Client: The target is the 16S rRNA (guanine(966)-N(2))-methyltransferase RsmD from Halobacteriovorax.

Target sequence: MSIKILGGLVKGQALLVPKGDLIRPTSVMLRRKIFDARQDLSGFHFVDLCAGSGAMGLEALSRGASSLKLIEPNAKVFALTKKNLSSILKFSKDLGTGELIRSDAFKFLQSFLISYKNFDQETQESTILFLDPPYELHQVYFDCLELILSSGYCGEVWIESDQQKGVKLSELEKMFPDSKVYRQGTSFILMVR

Starting minibinder: NDLDDVLVEIYVIDPDGDVVGVIPLRNPNGLDGVNFSIYEPGSEVIIRFYREDDLLEEIRFRL

Computed backbone of the complex, before any changes:
Amino acid sequence: MSIKILGGLVKGQALLVPKGDLIRPTSVMLRRKIFDARQDLSGFHFVDLCAGSGAMGLEALSRGASSLKLIEPNAKVFALTKKNLSSILKFSKDLGTGELIRSDAFKFLQSFLISYKNFDQETQESTILFLDPPYELHQVYFDCLELILSSGYCGEVWIESDQQKGVKLSELEKMFPDSKVYRQGTSFILMVR
Amino acid sequence: NDLDDVLVEIYVIDPDGDVVGVIPLRNPNGLDGVNFSIYEPGSEVIIRFYREDDLLEEIRFRL
């Protein structure tokens, strides 16, 4: 089974998708809705904290993101993510940079947010953190979001969750009152800033 | 003689021998921007340079 890049520099390029329950596929409709609102990411630095196939992060790269970090802890999924990243980067020479990192999201964030403090203000403000762990891992959501909130992070945060299985929208809206919501079925993405 | 057609692939291998980082670069100019601070001390970095699938050079060092 494969999914495709929806727009941008490598529109139509196929991505390999893990089979079974090793990874939750990002809904094509949610990805469409988000990137219809954010069609050009030139100058942005995208961090896909729970990459899976890399669909969200690679879409951001296709839409002009200057850099992409894909974070994936599972060895089998990491190998698949590597194939997708390599394939996308070979397809177009106009893409920004990509890096694939084998780590869980929380451990990566601890190191990343220390380094982030040394970025210039423009880079800090043009950073996007995307958080989409397995919906049932509520503590991963709260651990990562509390770390982001306590760090002085001033970029954007995009959070995908589900009203039935995940951290509920109302709970996330309390943490981030100035946000936009994109919905598909019971799933949603909350975009902060 | 332009280095624009030299692909660079960077691998980071942690002290346990697992590949924990992959950084593909379009050409060697991207090396100036690479930061290894998130990787564990003692990790091995392997930098490979290719032209049309031919390995031109390989550099190895530890963090």

Consultant: Every structure and binding outcome here is a computed prediction, and none is measured.

Client: The binder's Ile23 lies against target Glu99, and its Ile38 against target Ile101, Phe108 and Ser111. What about histidine in place of Ile23 and aspartate in place of Ile38?

Consultant: That scores far below the starting design, and the model cannot place it reliably. A charge on that hydrophobic patch is plausibly costly, though either replacement could be responsible.

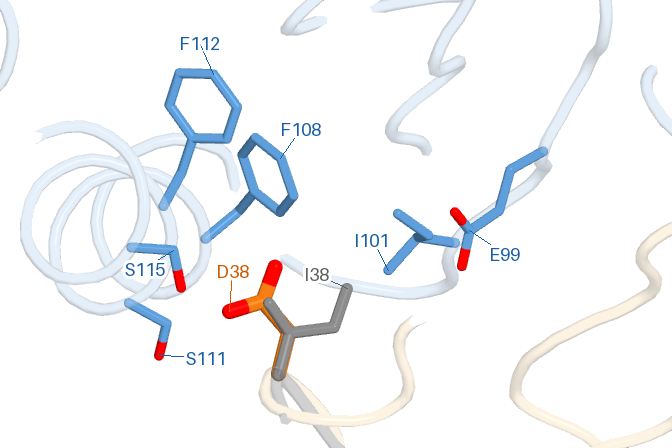
Aspartate in place of binder Ile38, overlaid on the earlier pose near target Ile101, Phe108 and Ser111, with the old side chain gray, the new orange and the target's residues blue. Throughout, dashed lines are the polar contacts of just the one model drawn; the text goes by what most predictions agree on, which may be fewer bonds.

Client: And at those binder positions, threonine in place of Ile23 and proline in place of Ile38?

Consultant: This also comes out far behind, with no dependable pose. Both side chains are smaller, so lost hydrophobic packing is a possible cause.

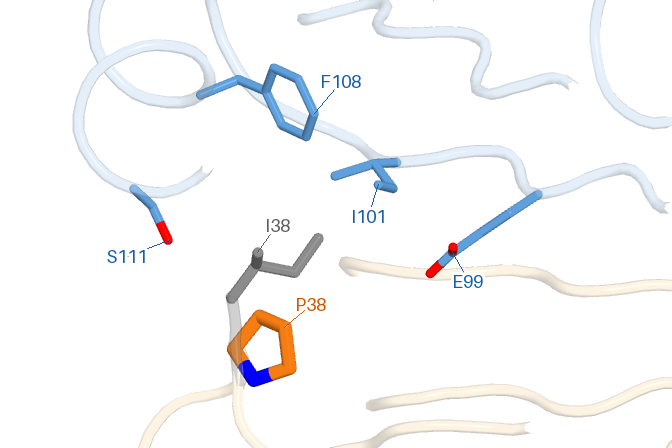
Proline in place of binder Ile38, with target Ile101, Phe108 and Ser111.

Client: Binder Tyr11 rests on target Lys82. Suppose the binder has isoleucine in place of Tyr11 and valine in place of Ile23?

Consultant: By the model it is far less likely to bind, and its placement is uncertain. The starting interface may have little packing to spare.

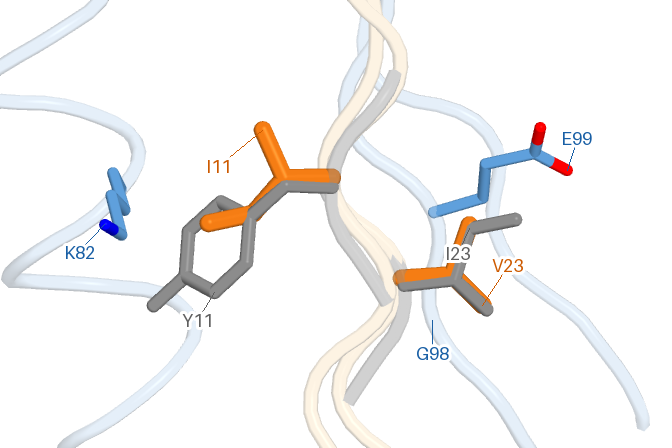
Valine in place of binder Ile23 and isoleucine in place of Tyr11, with target Lys82, Gly98 and Glu99.

Client: Binder Val20 pairs backbones with target Arg102, and binder Arg26 hydrogen-bonds to the backbone of target Lys93. How about glutamine in place of Tyr11, aspartate in place of Val20 and tryptophan in place of Arg26?

Consultant: Together they are predicted to be very harmful, so the starting design stays. Without a trustworthy pose, contacts cannot say which is to blame.

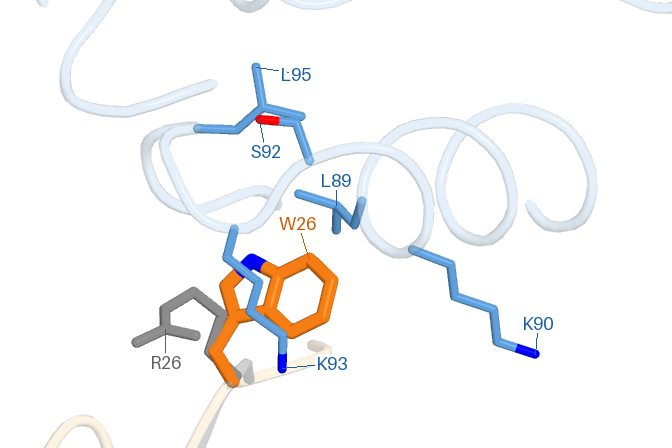
Tryptophan in place of binder Arg26, overlaid on the earlier pose near target Leu89, Lys90 and Lys93.

Client: Binder Pro24, in the second strand, touches target Leu85 and Leu89, while binder Pro28, in a loop, has no lasting contact. What of tyrosine in place of Pro24 and lysine in place of Pro28?

Consultant: This mutant scores above the start and becomes the best design so far. Tyr24 covers target Leu85, Ser86 and Leu89 and forms a backbone hydrogen bond with target Gly98; Lys28 stays free. Proline lacks an amide hydrogen, so replacing it probably extends the strand pairing, although neither replacement appears alone.

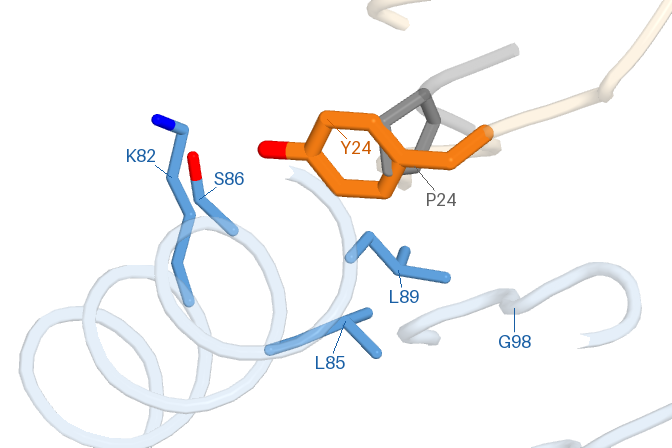
Tyrosine in place of binder Pro24, with target Leu85, Ser86, Leu89 and Gly98.

Client: In that design, binder Gly21 grazes target Phe78 and Leu100, binder Val22 pairs with Leu100, and binder Arg26 bonds to the target backbone at Leu89, Ser92 and Leu95. What about isoleucine in place of Gly21, arginine in place of Val22 and tyrosine in place of Arg26?

Consultant: It falls far behind in the prediction. The binder shifts: Ile21 takes over the pairing with target Leu100, Arg22 moves to target Glu99, Tyr26 holds nothing, and Val20 loses target Arg102. The strand seems to slip out of register.

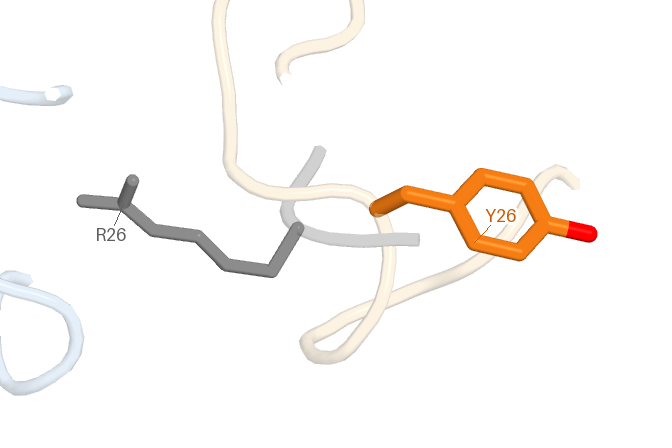
Tyrosine in place of binder Arg26, with the old binder overlaid on the new pose and no target residue near enough to draw.

Client: Binder Asp18 only brushes target Arg102. What about glutamate in place of Asp18, with aspartate in place of Tyr11, the residue on target Lys82?

Consultant: The pair is predicted to be harmless, but brings no gain and is not kept. Asp11 forms a salt bridge with target Lys82, and Glu18 with target Arg102. These may merely offset contacts lost at target Thr97 and Ser115.

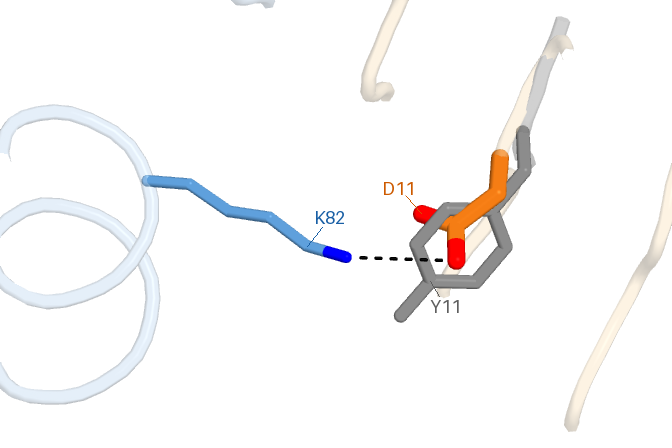
Aspartate in place of binder Tyr11, with target Lys82.

Client: Binder Val19 sits on target Phe78, and binder Leu25 on target Thr97. How do lysine in place of Val19 and asparagine in place of Leu25 fare?

Consultant: They score below the best design so far. Both polar side chains only skim the old partners, which suggests that nonpolar packing matters at one or both sites.

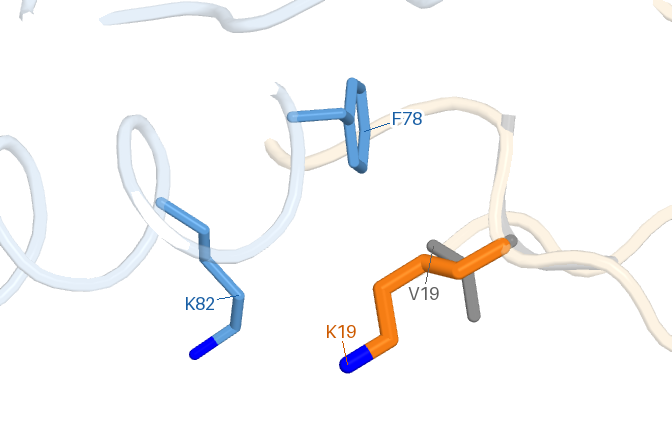
Lysine in place of binder Val19, with target Phe78 and Lys82.

Client: Binder Leu3 has no regular partner, and binder Asp5 forms a salt bridge with target Lys93. What about tyrosine in place of Leu3 and leucine in place of Asp5?

Consultant: The prediction is about level, and neither is kept. Neither new residue engages the target, so that salt bridge looks dispensable here.

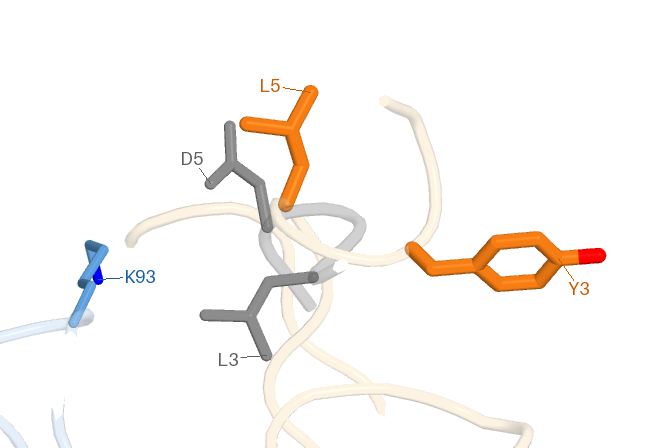
Leucine in place of binder Asp5 and tyrosine in place of Leu3, with target Lys93.

Client: Binder Asn35 hydrogen-bonds to target Ser115. Suppose the binder has threonine in place of Asn35, tyrosine in place of Ile23 and serine in place of the backbone-gripping Arg26?

Consultant: That mutant is much less likely to bind, by the model. Tyr23 still lies on target Glu99, but Ser26 and Thr35 lose their contacts. Serine is probably too short to reach arginine's partners.

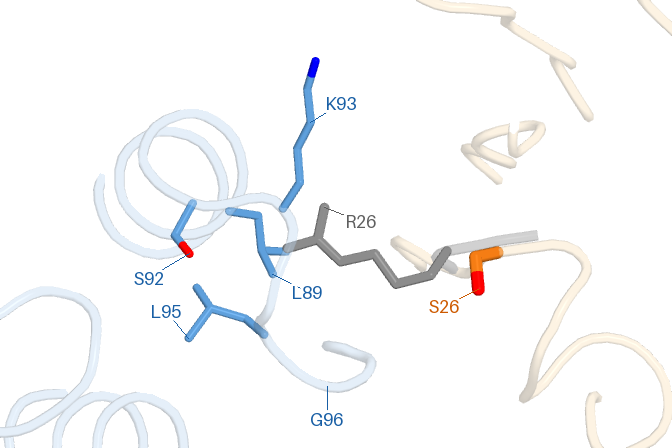
Serine in place of binder Arg26, with target Leu89, Ser92, Lys93 and Leu95.

Client: What about phenylalanine in place of binder Leu25, on target Thr97, and tryptophan in place of binder Arg26, alongside target Lys93?

Consultant: This comes out far ahead in the prediction and is now the best design so far. Phe25 stays on Thr97. Trp26 hydrogen-bonds to the target backbone at Leu89 and Ser92, and lies against those residues, Lys90 and Lys93. Its broad ring plausibly adds packing while preserving polar contact. The same tryptophan is in an earlier losing mutant, so context evidently matters, and Phe25 may share the credit.

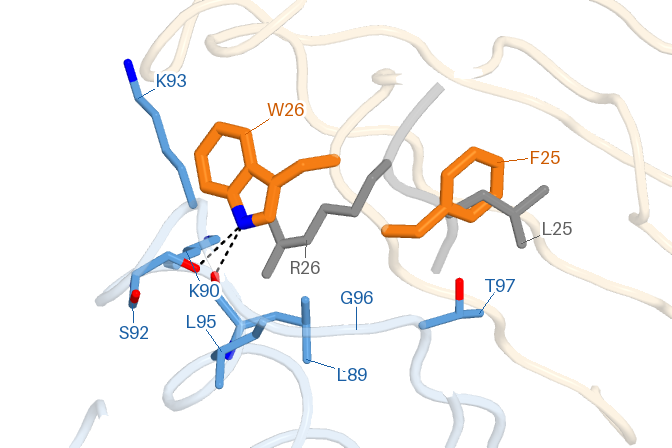
Tryptophan in place of binder Arg26 and phenylalanine in place of Leu25, with target Leu89, Lys90, Ser92, Lys93 and Thr97.

Client: Binder Val22 touches target Phe78 and Lys82, and binder Tyr24 now hydrogen-bonds to that lysine. How about isoleucine in place of Val22 and phenylalanine in place of Tyr24?

Consultant: It scores about the same and is not carried forward. Both positions keep their backbone pairing, Ile22 also packs against target Leu100, and Phe24 against target Lys82. The tyrosine hydroxyl appears unnecessary.

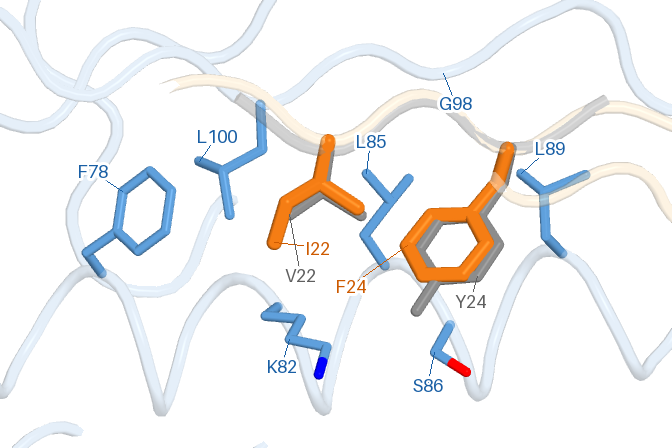
Phenylalanine in place of binder Tyr24 and isoleucine in place of Val22, with target Phe78, Lys82, Leu85 and Leu100.

Client: Binder Leu7 touches target Lys90, and binder Asn27 has no stable contact. What about valine in place of Leu7, leucine in place of Asn27 and, again, phenylalanine in place of Tyr24?

Consultant: The three together are predicted to be helpful, and all enter the best design so far. Val7 keeps target Lys90, Phe24 covers the target helix from Lys82 to Leu89, and Leu27 stays free. Salt bridges appear from binder Asp5 and Glu9 to target Lys93 and Lys90, respectively. The binder may settle better against the helix, but no single replacement can be credited.

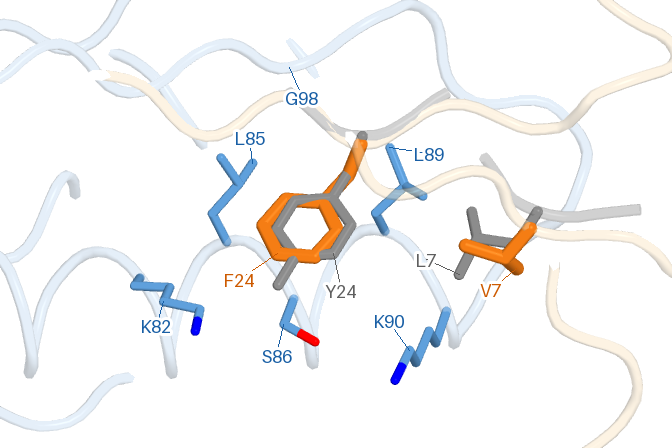
Phenylalanine in place of binder Tyr24 and valine in place of Leu7, with target Lys82, Leu85, Leu89 and Lys90.

Client: Binder Tyr11 hydrogen-bonds to target Lys82, and binder Tyr39 to target Glu99. What happens with leucine in place of Tyr11 and isoleucine in place of Tyr39?

Consultant: The mutant scores far below the best design so far. Leu11 hardly reaches Lys82, Ile39 loses contact, and binder Val7 and Glu9 leave target Lys90. Aliphatic side chains cannot hydrogen-bond to those charged partners, which may explain the drop.

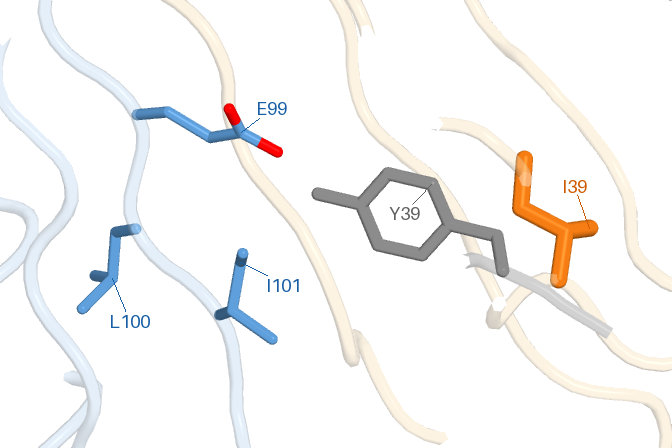
Isoleucine in place of binder Tyr39, with target Glu99, Leu100 and Ile101.

Client: And glutamine in place of Asp5 with tyrosine in place of Glu9, the binder acids paired with target Lys93 and Lys90?

Consultant: Binding is less likely, by the model. Gln5 still hydrogen-bonds to Lys93, but Tyr9 only grazes target Ser86, and binder Val7 and Trp26 lose their packing on Lys90. Since losing Asp5 is harmless in an earlier mutant, I suspect Glu9 matters more.

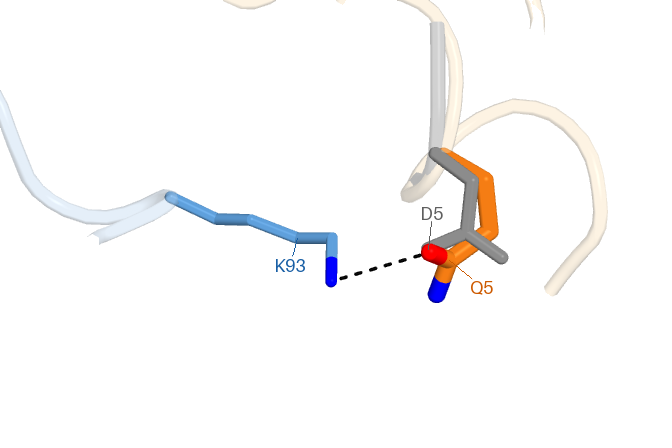
Glutamine in place of binder Asp5, with target Lys93.

Client: Binder Phe25 rests on target Thr97, and binder Ser37 hydrogen-bonds to target Ser115. What about arginine in place of Phe25 and aspartate in place of Ser37?

Consultant: They are predicted to be harmful. Arg25 adds a hydrogen bond to Thr97, but Asp37 scarcely meets Ser115, and binder Asn29, Asp32 and Gly33 lose hydrogen bonds to the target. One new bond apparently cannot repay a disturbed loop.

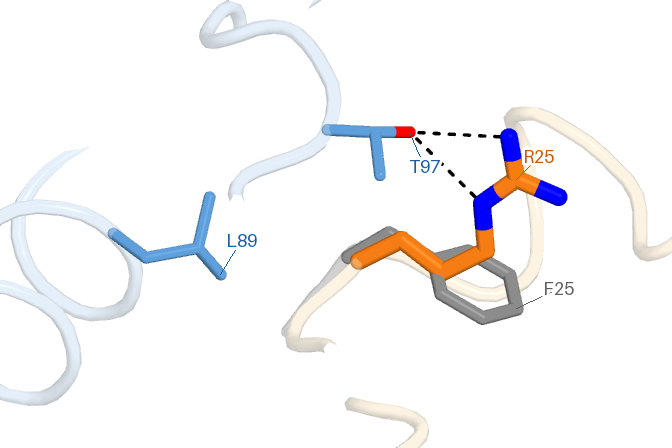
Arginine in place of binder Phe25, with target Leu89 and Thr97.

Client: Binder Lys28 holds target Lys93 and Asp94, binder Val34 touches target Glu99, and binder Val22 lies on target Phe78 and Lys82. How about isoleucine in place of Val22, serine in place of Lys28 and isoleucine in place of Val34?

Consultant: It comes out behind in the prediction. Ile22 keeps valine's contacts and Ile34 adds target Thr97, but Ser28 holds nothing. The likeliest cost is the lysine's salt bridge to Asp94 and its hydrogen bond to the Lys93 backbone.

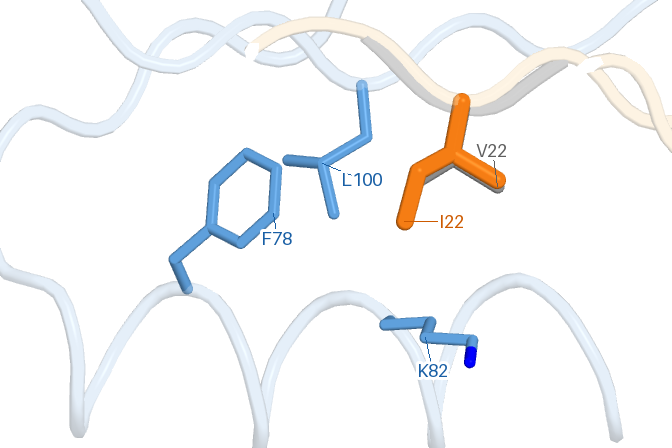
Isoleucine in place of binder Val22, with target Phe78, Lys82 and Leu100.

Client: Which design is best overall?

Consultant: The binder carrying Val7, Phe24, Phe25, Trp26, Leu27 and Lys28. It scores far above the start, with a confidently predicted interface.

Its sequence is: NDLDDVVVEIYVIDPDGDVVGVIFFWLKNGLDGVNFSIYEPGSEVIIRFYREDDLLEEIRFRL

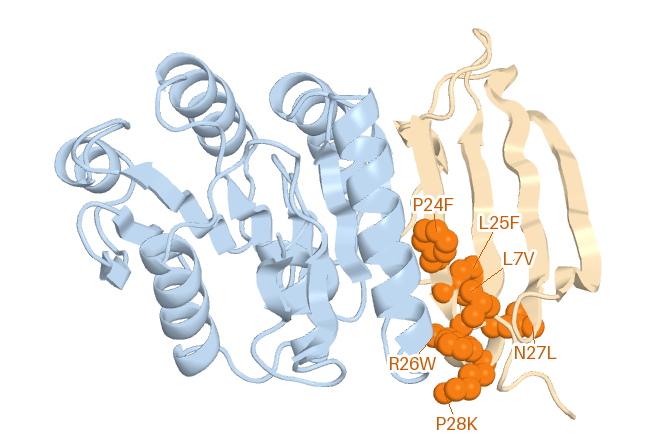
The final complex, with the target pale blue, the binder pale orange and side chains that differ from the start as orange spheres.

Client: What does this target want from a binder?

Consultant: The predictions favor a strand whose positions 20, 22 and 24 pair backbones with target Arg102, Leu100 and Gly98. Along it, they favor valine or perhaps isoleucine at 22 against target Phe78, an aromatic ring at 24 over target Leu85 and Leu89, a hydrophobic residue at 25 on target Thr97, and tryptophan at 26 where the target helix ends.

Around that strand, they favor polar partners for the target's charges: binder Glu9 for Lys90, Tyr11 or aspartate for Lys82, Lys28 for Asp94, and Tyr39 for Glu99. Binder Ile23 and Ile38 are best retained, since every mutant replacing either scores far lower.

They disfavor proline at binder position 24, serine at 26 or 28, polar residues at 25, and bulky replacements that shift the strand. Every mutant combines replacements, so each preference for a single position remains an inference.